The starting design was a 125-residue nanobody modelled against a manganese transport regulator from the Asgard group, where it sat on a largely helical surface. The structures and outcomes described here were all computed, and no affinity was measured.

Target sequence: MSKVTPAEEEYLETFFWFYEYGNRHVKTNQIAEMMNVDPGTVTSMLKKLAKKELIDYKPYYGAQLTAKGEKVAVKVVRKHRLSESFLEWLGLPWSKIHEEACKWEHILTDEIAAMIEERIKPIKTPYGALIPKRDGSTPIIPESKPLALYHAGQIIEITEIIERAIARHFSQEATLQEIYEELEEKGLKPEQQLEIIAIKEREGVKIEKWSLLYDRDMTLKNSKGKKIDIPYYLVNMILAKEVQ

Starting nanobody: QVQLQESGGGTVQPGGSLKLSCSAAPESFSRLALMGWFRQAPGQEREFVAGINLESGSTYYADSVKGRFTISRDNAMNAVYLQMNSVKAEDTAVYYCAALDLYALIVYGGGDEYWGQGTQVTVSS

Folding the sequences together gives this model.
């Protein structure tokens, strides 16, 4: 069996992130956008992964993980999320955990991952994502909805920060690290409860791209009564549930 | 997979009225963020007609139908309606219901679009 490289693991992990949100037929442009990599580079890697029988790649229809590829992907995701939990336990600042875990996921052995799990017994990451079980079972997406779907007057609890979805919404002037820092500075982390006090919907949206009709800026209020203005690109990273 | 069911098409006289409806199964409907109508006349590209944000209720209209058509929702019936008033010959087209998945909209930035089979509206004197 050919050895799976760290670069190949990143692609397989990317497929799993799409899978968690219900997209099992992932297109080249979606991968390129999420990974911030040229489409030609993505195509070359997809052909390589298909040759290794890790994905089924059908030009124009997209690609999906094989059973073999899914086993590798789940292992990488599990190592990523166990690393995040361990780094939090060590006291690494919340905004720095994701990037460090991305480095650890490729080198963490199965033995060390098991030791982390035994000692810490984590269920969720600091970003609210569920940690896949050792048997490779994936968590069901919880009752949470994108924050953009809630209304003014509702009190919500943040359940998850979508760690990889932000590539599409990147500000031209902000890095992924800077976005995590903005989230932390604004107190937008899992388990935080906030009241939605105002929503500003965008006007003049180009109709053939009607998905943009959900880009909504919000003003929230935390438990201390402080108002927090958040732009649509941060709103779109947040999953929440209603508090009752 | 979301399946959309359209109804209400048919023949109507100029200046008349027609009401189109589009529904989805309850569990599918709860994941949808936007629903709306597009239309396509023979030899033309498909064009946007009207849309509704299923959470806020905000409505959007193409200039060609503004003031004549009204889009509405009935969340209890998991349905969206297009009330077509003061119809004109140029409104003759196949009308397609369309919907956008909530997670695809937010997470992927242009997610899966779901389309109905189309219903013919013919405006004839």
């Amino acid at each position: 069996m050919s050895k799976v490289t760290p670069a190949e693991e990143e692609y397989l992990e990317t497929f799993f992130w799409f899978y968690e949100y219900g997209n099992r037929h992932v297109k080249t442009n979606q991968i390129a956008e999420m990974m911030n990599v040229d489409p030609g580079t993505v195509t070359s890697m997809l052909k390589k992964l298909a040759k290794k029988e890790l994905i089924d790649y059908k030009p124009y229809y997209g690609a999906q993980l094989t059973a073999k590829g899914e086993k590798v992907a789940v292992k990488v995701v599990r190592k990523h999320r166990l690393s995040e939990s361990f780094l939090e336990w060590l006291g690494l600042p919340w905004s720095k955990i994701h990037e460090e875990a991305c480095k650890w996921e490729h080198i963490l052995t199965d033995e060390i991952a098991a030791m982390i799990e035994e000692r810490i017994k984590p269920i969720k990451t600091p970003y609210g994502a569920l940690i896949p079980k050792r048997d490779g079972s994936t968590p069901i997406i919880p009752e949470s909805k994108p924050l953009a779907l809630y209304h003014a007057g509702q009190i919500i609890e943040i359940t998850e920060i979508i760690e990889r979805a932000i590539a599409r919404h990147f500000s031209q002037e902000a890095t992924l690290q800077e976005i995590y820092e903005e989230l932390e500075e604004k107190g937008l982390k899992p388990e935080q409860q906030l009241e939605i006090i105002a929503i500003k919907e965008r006007e003049g949206v180009k109709i053939e791209k009607w998905s943009l009709l959900y880009d909504r800026d919000m003003t929230l209020k935390n438990s201390k009564g402080k108002k927090i203005d958040i732009p649509y690109y941060l709103v779109n990273m947040i999953l929440a549930k209603e508090v009752q | 997979q979301v399946q959309l069911q359209e109804s209400g098409g048919g023949t109507v006289q100029p200046g008349g009225s027609l009401k189109l409806s589009c529904s989805a199964a309850p569990e599918s409907f709860s994941r949808l963020a936007l629903m709306g109508w597009f239309r396509q006349a023979p030899g033309q590209e498909r064009e946007f007609v009207a849309g509704i944000n299923l959470e806020s209720g905000s409505t959007y209209y193409a200039d060609s139908v503004k003031g004549r058509f009204t889009i509405s929702r009935d969340n209890a019936m998991n349905a969206v309606y297009l009330q077509m008033n003061s119809v004109k010959a140029e409104d003759t087209a196949v009308y397609y219901c369309a919907a956008l998945d909530l997670y695809a909209l937010i997470v992927y930035g242009g997610g899966d679009e779901y389309w109905g089979q189309g219903t013919q509206v013919t405006v004839s004197s």

Numbering is sequential along each chain rather than by an antibody scheme. Binder residues Leu34, Phe38, Ala98 and Leu100 gathered around target Trp210, while framework Phe48 rested on target Ile207. In CDR2, Ser56, Ser58 and Tyr60 hydrogen-bonded to target Glu201, and CDR3 stretched across target Leu149 and Pro146 to Phe18 and Tyr21.

## Step 1: I106Q

Ile106 in CDR3 lay against target Pro146 and Asn236, its backbone hydrogen-bonded to His169. Replacement with glutamine was predicted to be neutral, and the working design kept isoleucine. The glutamine could not be placed reliably, so its tolerance went unexplained.

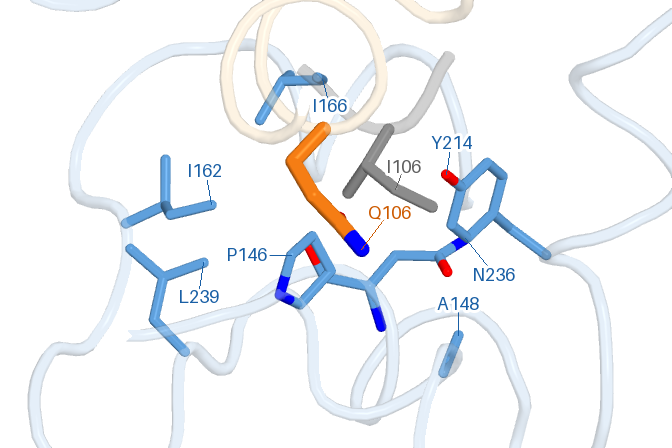
I106Q near target Pro146 and Asn236, with the old side chain gray, the new one orange and target residues blue. Here and below, any dashes link polar atoms that lie close in one sampled model; the text counts only contacts that most of the models share.

## Step 2: Y108W and G109K

In CDR3, Tyr108 touched target Phe18, Tyr21 and Asn23, whereas Gly109 had no consistent partner. Tryptophan and lysine at these positions left predicted affinity about the same and were not retained. The variant's geometry was too uncertain to interpret.

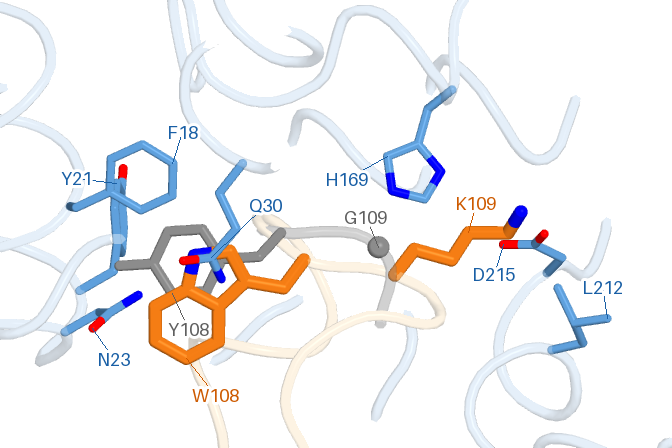
Y108W and G109K, with target Phe18, Tyr21 and Asn23.

## Step 3: I106P

Binder Ile106, still beside target Pro146, Asn236 and His169, was next replaced with proline. Predicted affinity was higher, and this variant became the working design.

Proline itself only grazed target His169, but the nanobody shifted. Binder Glu55 gained a salt bridge to target Lys145, and binder Ala33 and Ser56 met target Leu149 and His151, respectively, although both CDR2 serines lost their bonds to target Glu201. Because proline restricts the backbone, the benefit may have come from loop shape.

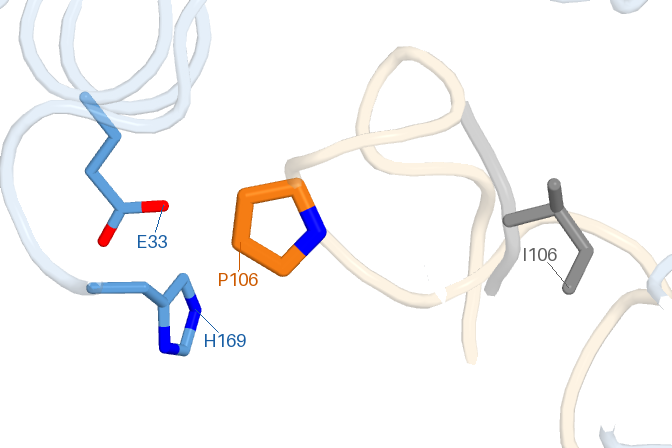
I106P near target Glu33 and His169, with the old binder laid onto the new pose.

## Step 4: Y103V

Tyr103 in CDR3, resting on target Tyr21 and Pro146, was changed to valine. The replacement was predicted to be deleterious and was dropped. No dependable pose emerged, but valine may have been too short to span the surface covered by the ring.

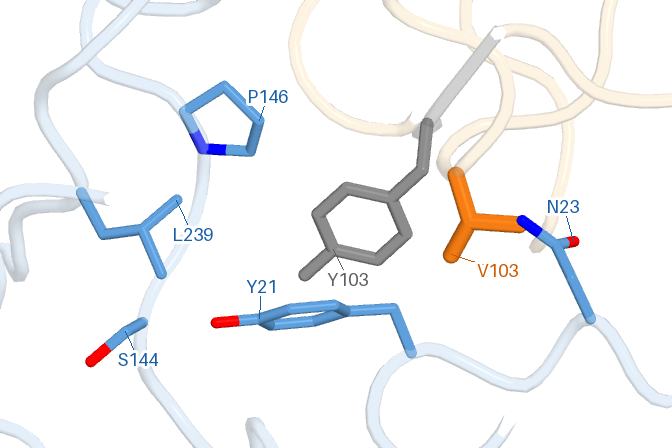
Y103V, with target Tyr21, Pro146 and Leu239.

## Step 5: A33G and V107F

Ala33 in CDR1 touched target Leu149, and Val107 in CDR3 lay among target Ile162, Ile166 and Asn236. When they became glycine and phenylalanine, the modelled interface deteriorated, so both originals stayed. The new contacts were unresolved, and either a lost methyl group or an oversized ring could have been responsible.

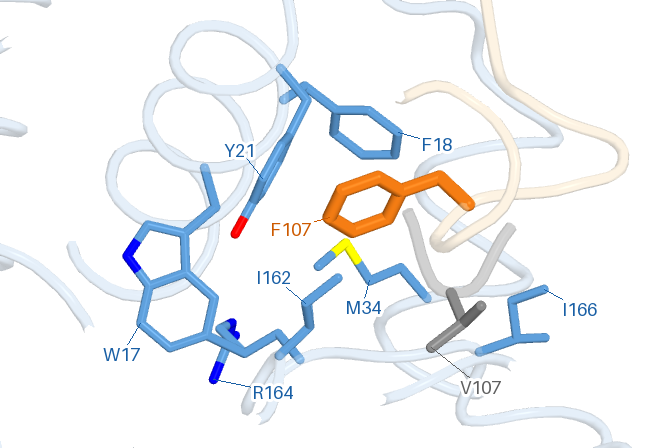
V107F, with target Tyr21, Ile162 and Ile166.

## Step 6: Y108G

Binder Tyr108 now contacted target Pro146, Ile162 and Leu239 and hydrogen-bonded to the backbone of Asn236. Reducing it to glycine was predicted to be tolerated, though the working design kept tyrosine. Glycine made no persistent contact, which suggested that the ring contributed less than its position implied.

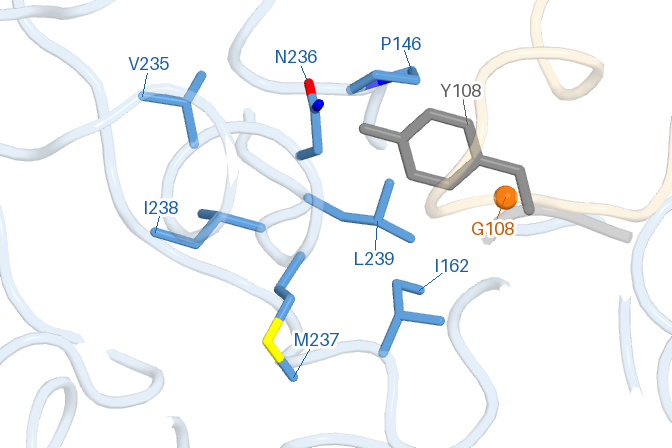
Y108G beside target Pro146, Ile162, Asn236 and Leu239.

## Step 7: E55D and D101N

Glu55 in CDR2 formed a salt bridge with target Lys145 and leaned on Leu149, while the backbone of Asp101 in CDR3 bonded to target Tyr214. Changing them to aspartate and asparagine was expected to hurt, and the pair was discarded. With the pose uncertain, the shorter reach at 55 and the lost charge at 101 were both possible causes.

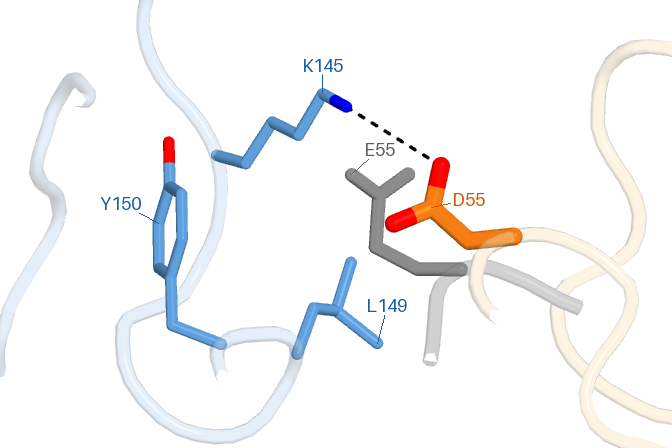
E55D near target Lys145, Leu149 and Tyr150.

## Step 8: Y60W

Tyr60 in CDR2 hydrogen-bonded to target Glu201 and lay against Leu213. With tryptophan in its place, predicted affinity was lower, and tyrosine stayed. The model gave no trustworthy placement, but the larger ring may have fitted poorly here.

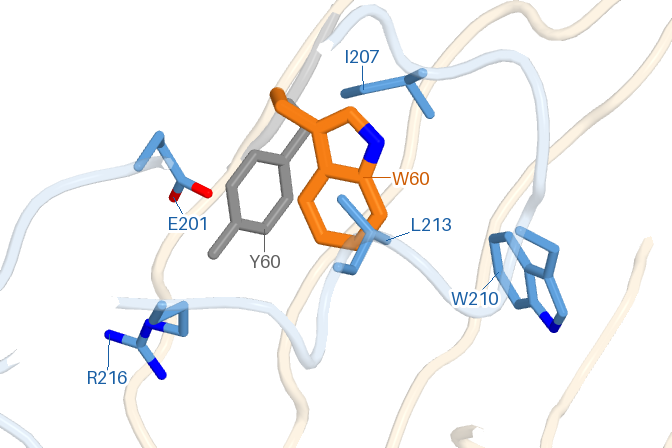
Y60W laid onto the earlier design's pose, with target Glu201, Ile207 and Leu213.

## Step 9: M35F

Met35 in CDR1, which only brushed target Trp210, became phenylalanine. The change was predicted to be neutral and was not carried forward. Phenylalanine made equally marginal contact, suggesting that this position lay at the fringe of the interface.

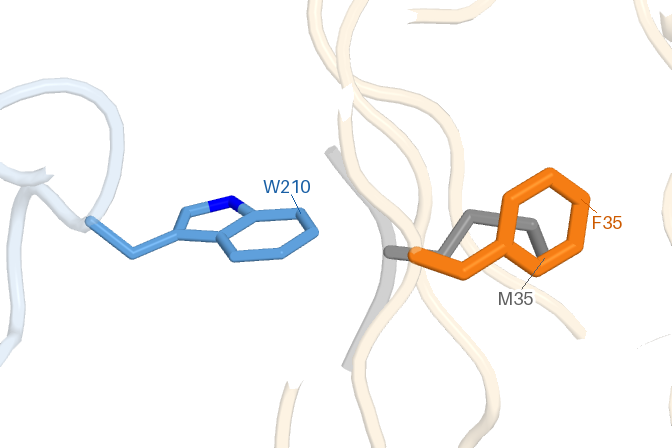
M35F beside target Trp210.

## Step 10: N53W

Asn53 in CDR2 was just within reach of target Ala148, Leu149 and Arg216. Tryptophan here was predicted to be damaging and was rejected.

The ring settled on target Leu149 and the binder moved. Binder Pro106 and Val107 gained contacts, but binder Ala33 and Glu55 both came away from Leu149, and binder Tyr103 left target Pro146. The tryptophan seemed to compete for a surface that was already occupied.

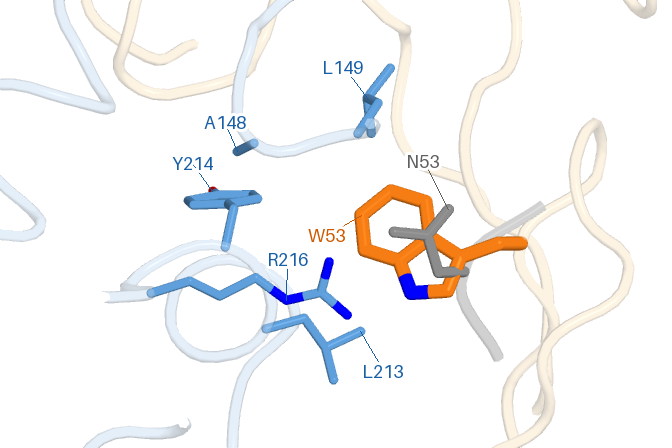
N53W, with target Ala148, Leu149 and Arg216.

## Step 11: P106M

Binder Pro106, in glancing contact with target His169, was replaced with methionine. The modelled interface deteriorated, so proline remained.

Methionine reached target Pro146, Asn236 and Met237 in an altered pose. Despite gains elsewhere in CDR3, binder Val107 lost target Asn236, and binder Tyr108 lost target Pro146 and Ile162. The flexible side chain may have displaced its neighbours while giving up proline's backbone restraint.

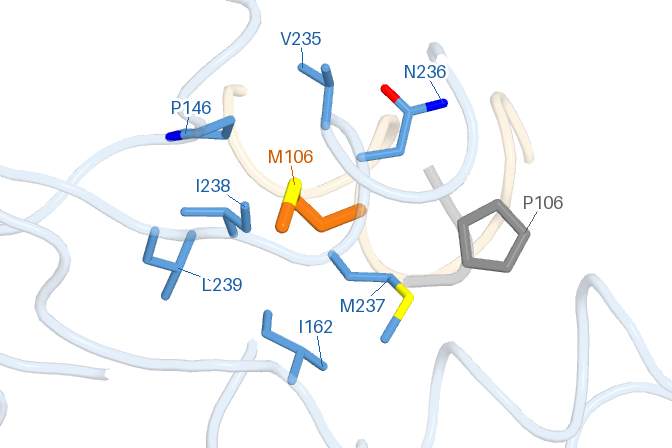
P106M near target Pro146, Asn236 and Met237, with the old binder laid onto the new pose.

## Step 12: Y60W and G111W

Tryptophan replaced both binder Tyr60, the partner of target Glu201 and Leu213, and Gly111 in CDR3, which skimmed target Asn23. The combination was expected to hurt and was set aside. Its contacts could not be assigned. Since Y60W alone had lowered predicted affinity, the result said little about G111W.

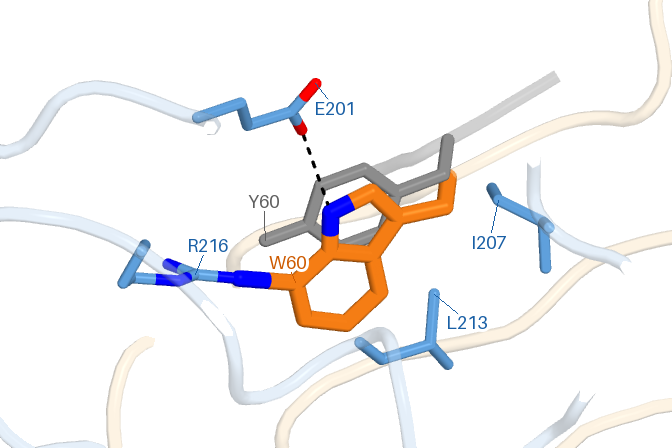
Y60W, with target Glu201, Ile207, Leu213 and Arg216.

## Step 13: Y60L

Binder Tyr60, still against target Leu213, was changed to leucine, removing the hydroxyl available to target Glu201. Predicted affinity was far higher, and the replacement entered the working design.

Leucine nestled among target Ile207, Leu212 and Leu213. As the pose adjusted, binder Leu102 met target Pro146, binder Leu105 met target Leu149, and the backbone of binder Pro106 bonded to target Arg168, while binder Tyr103 and Tyr108 gave up some contacts. A compact aliphatic side chain probably suited this hydrophobic patch better than either tyrosine or tryptophan, although the rearrangement may also have contributed.

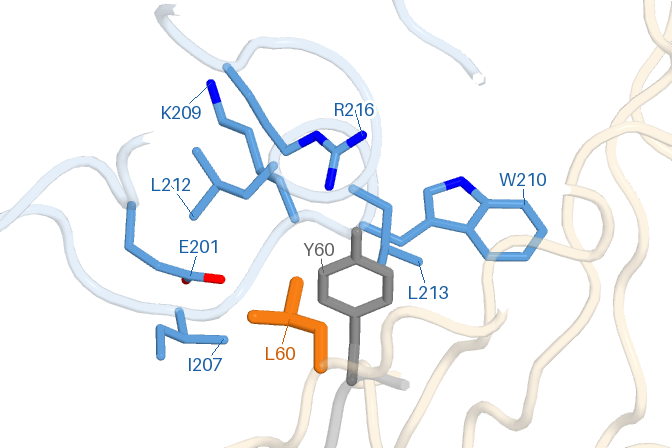
Y60L among target Glu201, Ile207, Leu212 and Leu213.

## Step 14: E55H and L102I

Binder Glu55 paired with target Lys145 and touched Leu149, while Leu102 in CDR3 rested on target Pro146. Replacing them with histidine and isoleucine was predicted to be beneficial, and both were kept.

Histidine exchanged the salt bridge for a hydrogen bond to target Lys145 and stayed against Leu149. Isoleucine touched both target Pro146 and Leu149. Fuller coverage of this nonpolar patch was a plausible reason, but neither replacement was tested alone.

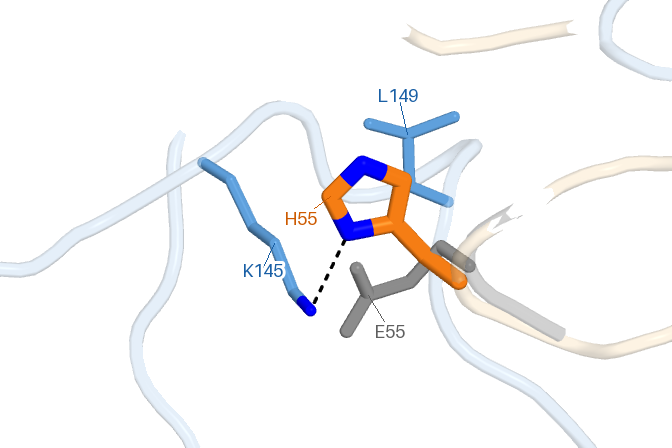
E55H beside target Lys145 and Leu149.

## Step 15: D112P

Asp112, late in CDR3, made only faint contact with target Lys27. Proline here was predicted to be strongly deleterious, and aspartate was retained.

The new proline lay on target Trp210 in a shifted pose. Binder Pro106 moved onto target Pro146 and Ile162, losing its bond to Arg168 and its contacts with Tyr214 and Asn236. Constraining this end of the loop probably disturbed the rest of it.

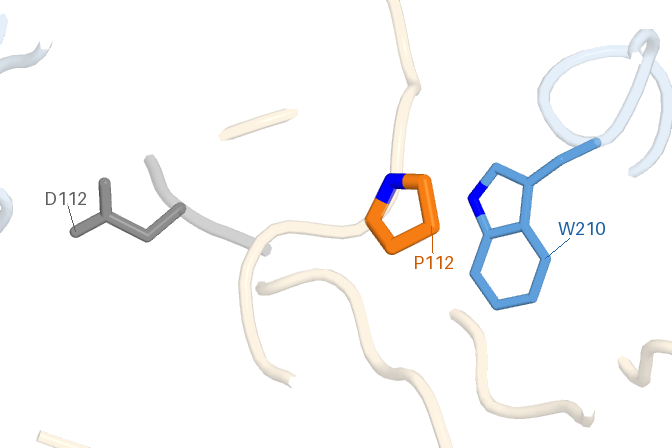
D112P near target Trp210, with the old binder laid onto the new pose.

## The resulting design

The best design carried E55H, Y60L, L102I and P106 from the I106P replacement. Its predicted affinity was far higher than at the start, and its interface was modelled with confidence.

Final nanobody: QVQLQESGGGTVQPGGSLKLSCSAAPESFSRLALMGWFRQAPGQEREFVAGINLHSGSTLYADSVKGRFTISRDNAMNAVYLQMNSVKAEDTAVYYCAALDIYALPVYGGGDEYWGQGTQVTVSS

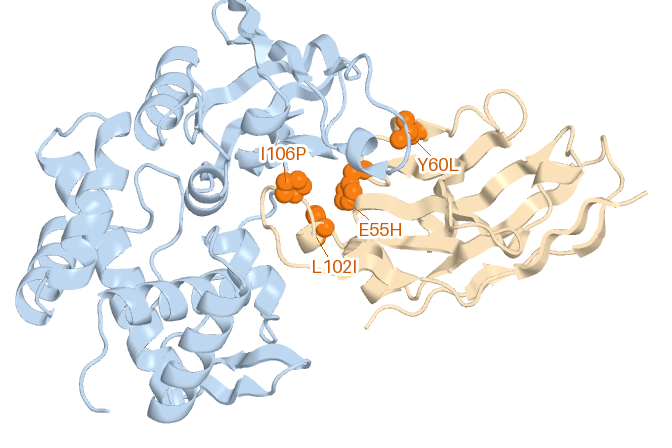
The whole final complex, with the target pale blue, the binder pale orange and side chains that differ from the start as orange spheres.

The predictions favored a mainly hydrophobic interface. Binder Leu34, Phe38, Phe48, Ala98 and Leu100 surrounded target Trp210, although none was varied. The clearest preference was for leucine at binder position 60, facing target Ile207, Leu212 and Leu213. In CDR3, proline was favored at 106 and tyrosine over valine at 103, while 108 was permissive when tested. Binder His55 and Ile102 were favored as a pair, supplying a polar ring beside target Lys145 and a branched aliphatic group over Pro146 and Leu149.

The predictions argued against tryptophan at binder positions 53 or 60, methionine at 106 and especially proline at 112, as well as the pairs A33G with V107F and E55D with D101N. Overall, they favored moderately sized side chains that fitted the target's nonpolar patches over added bulk.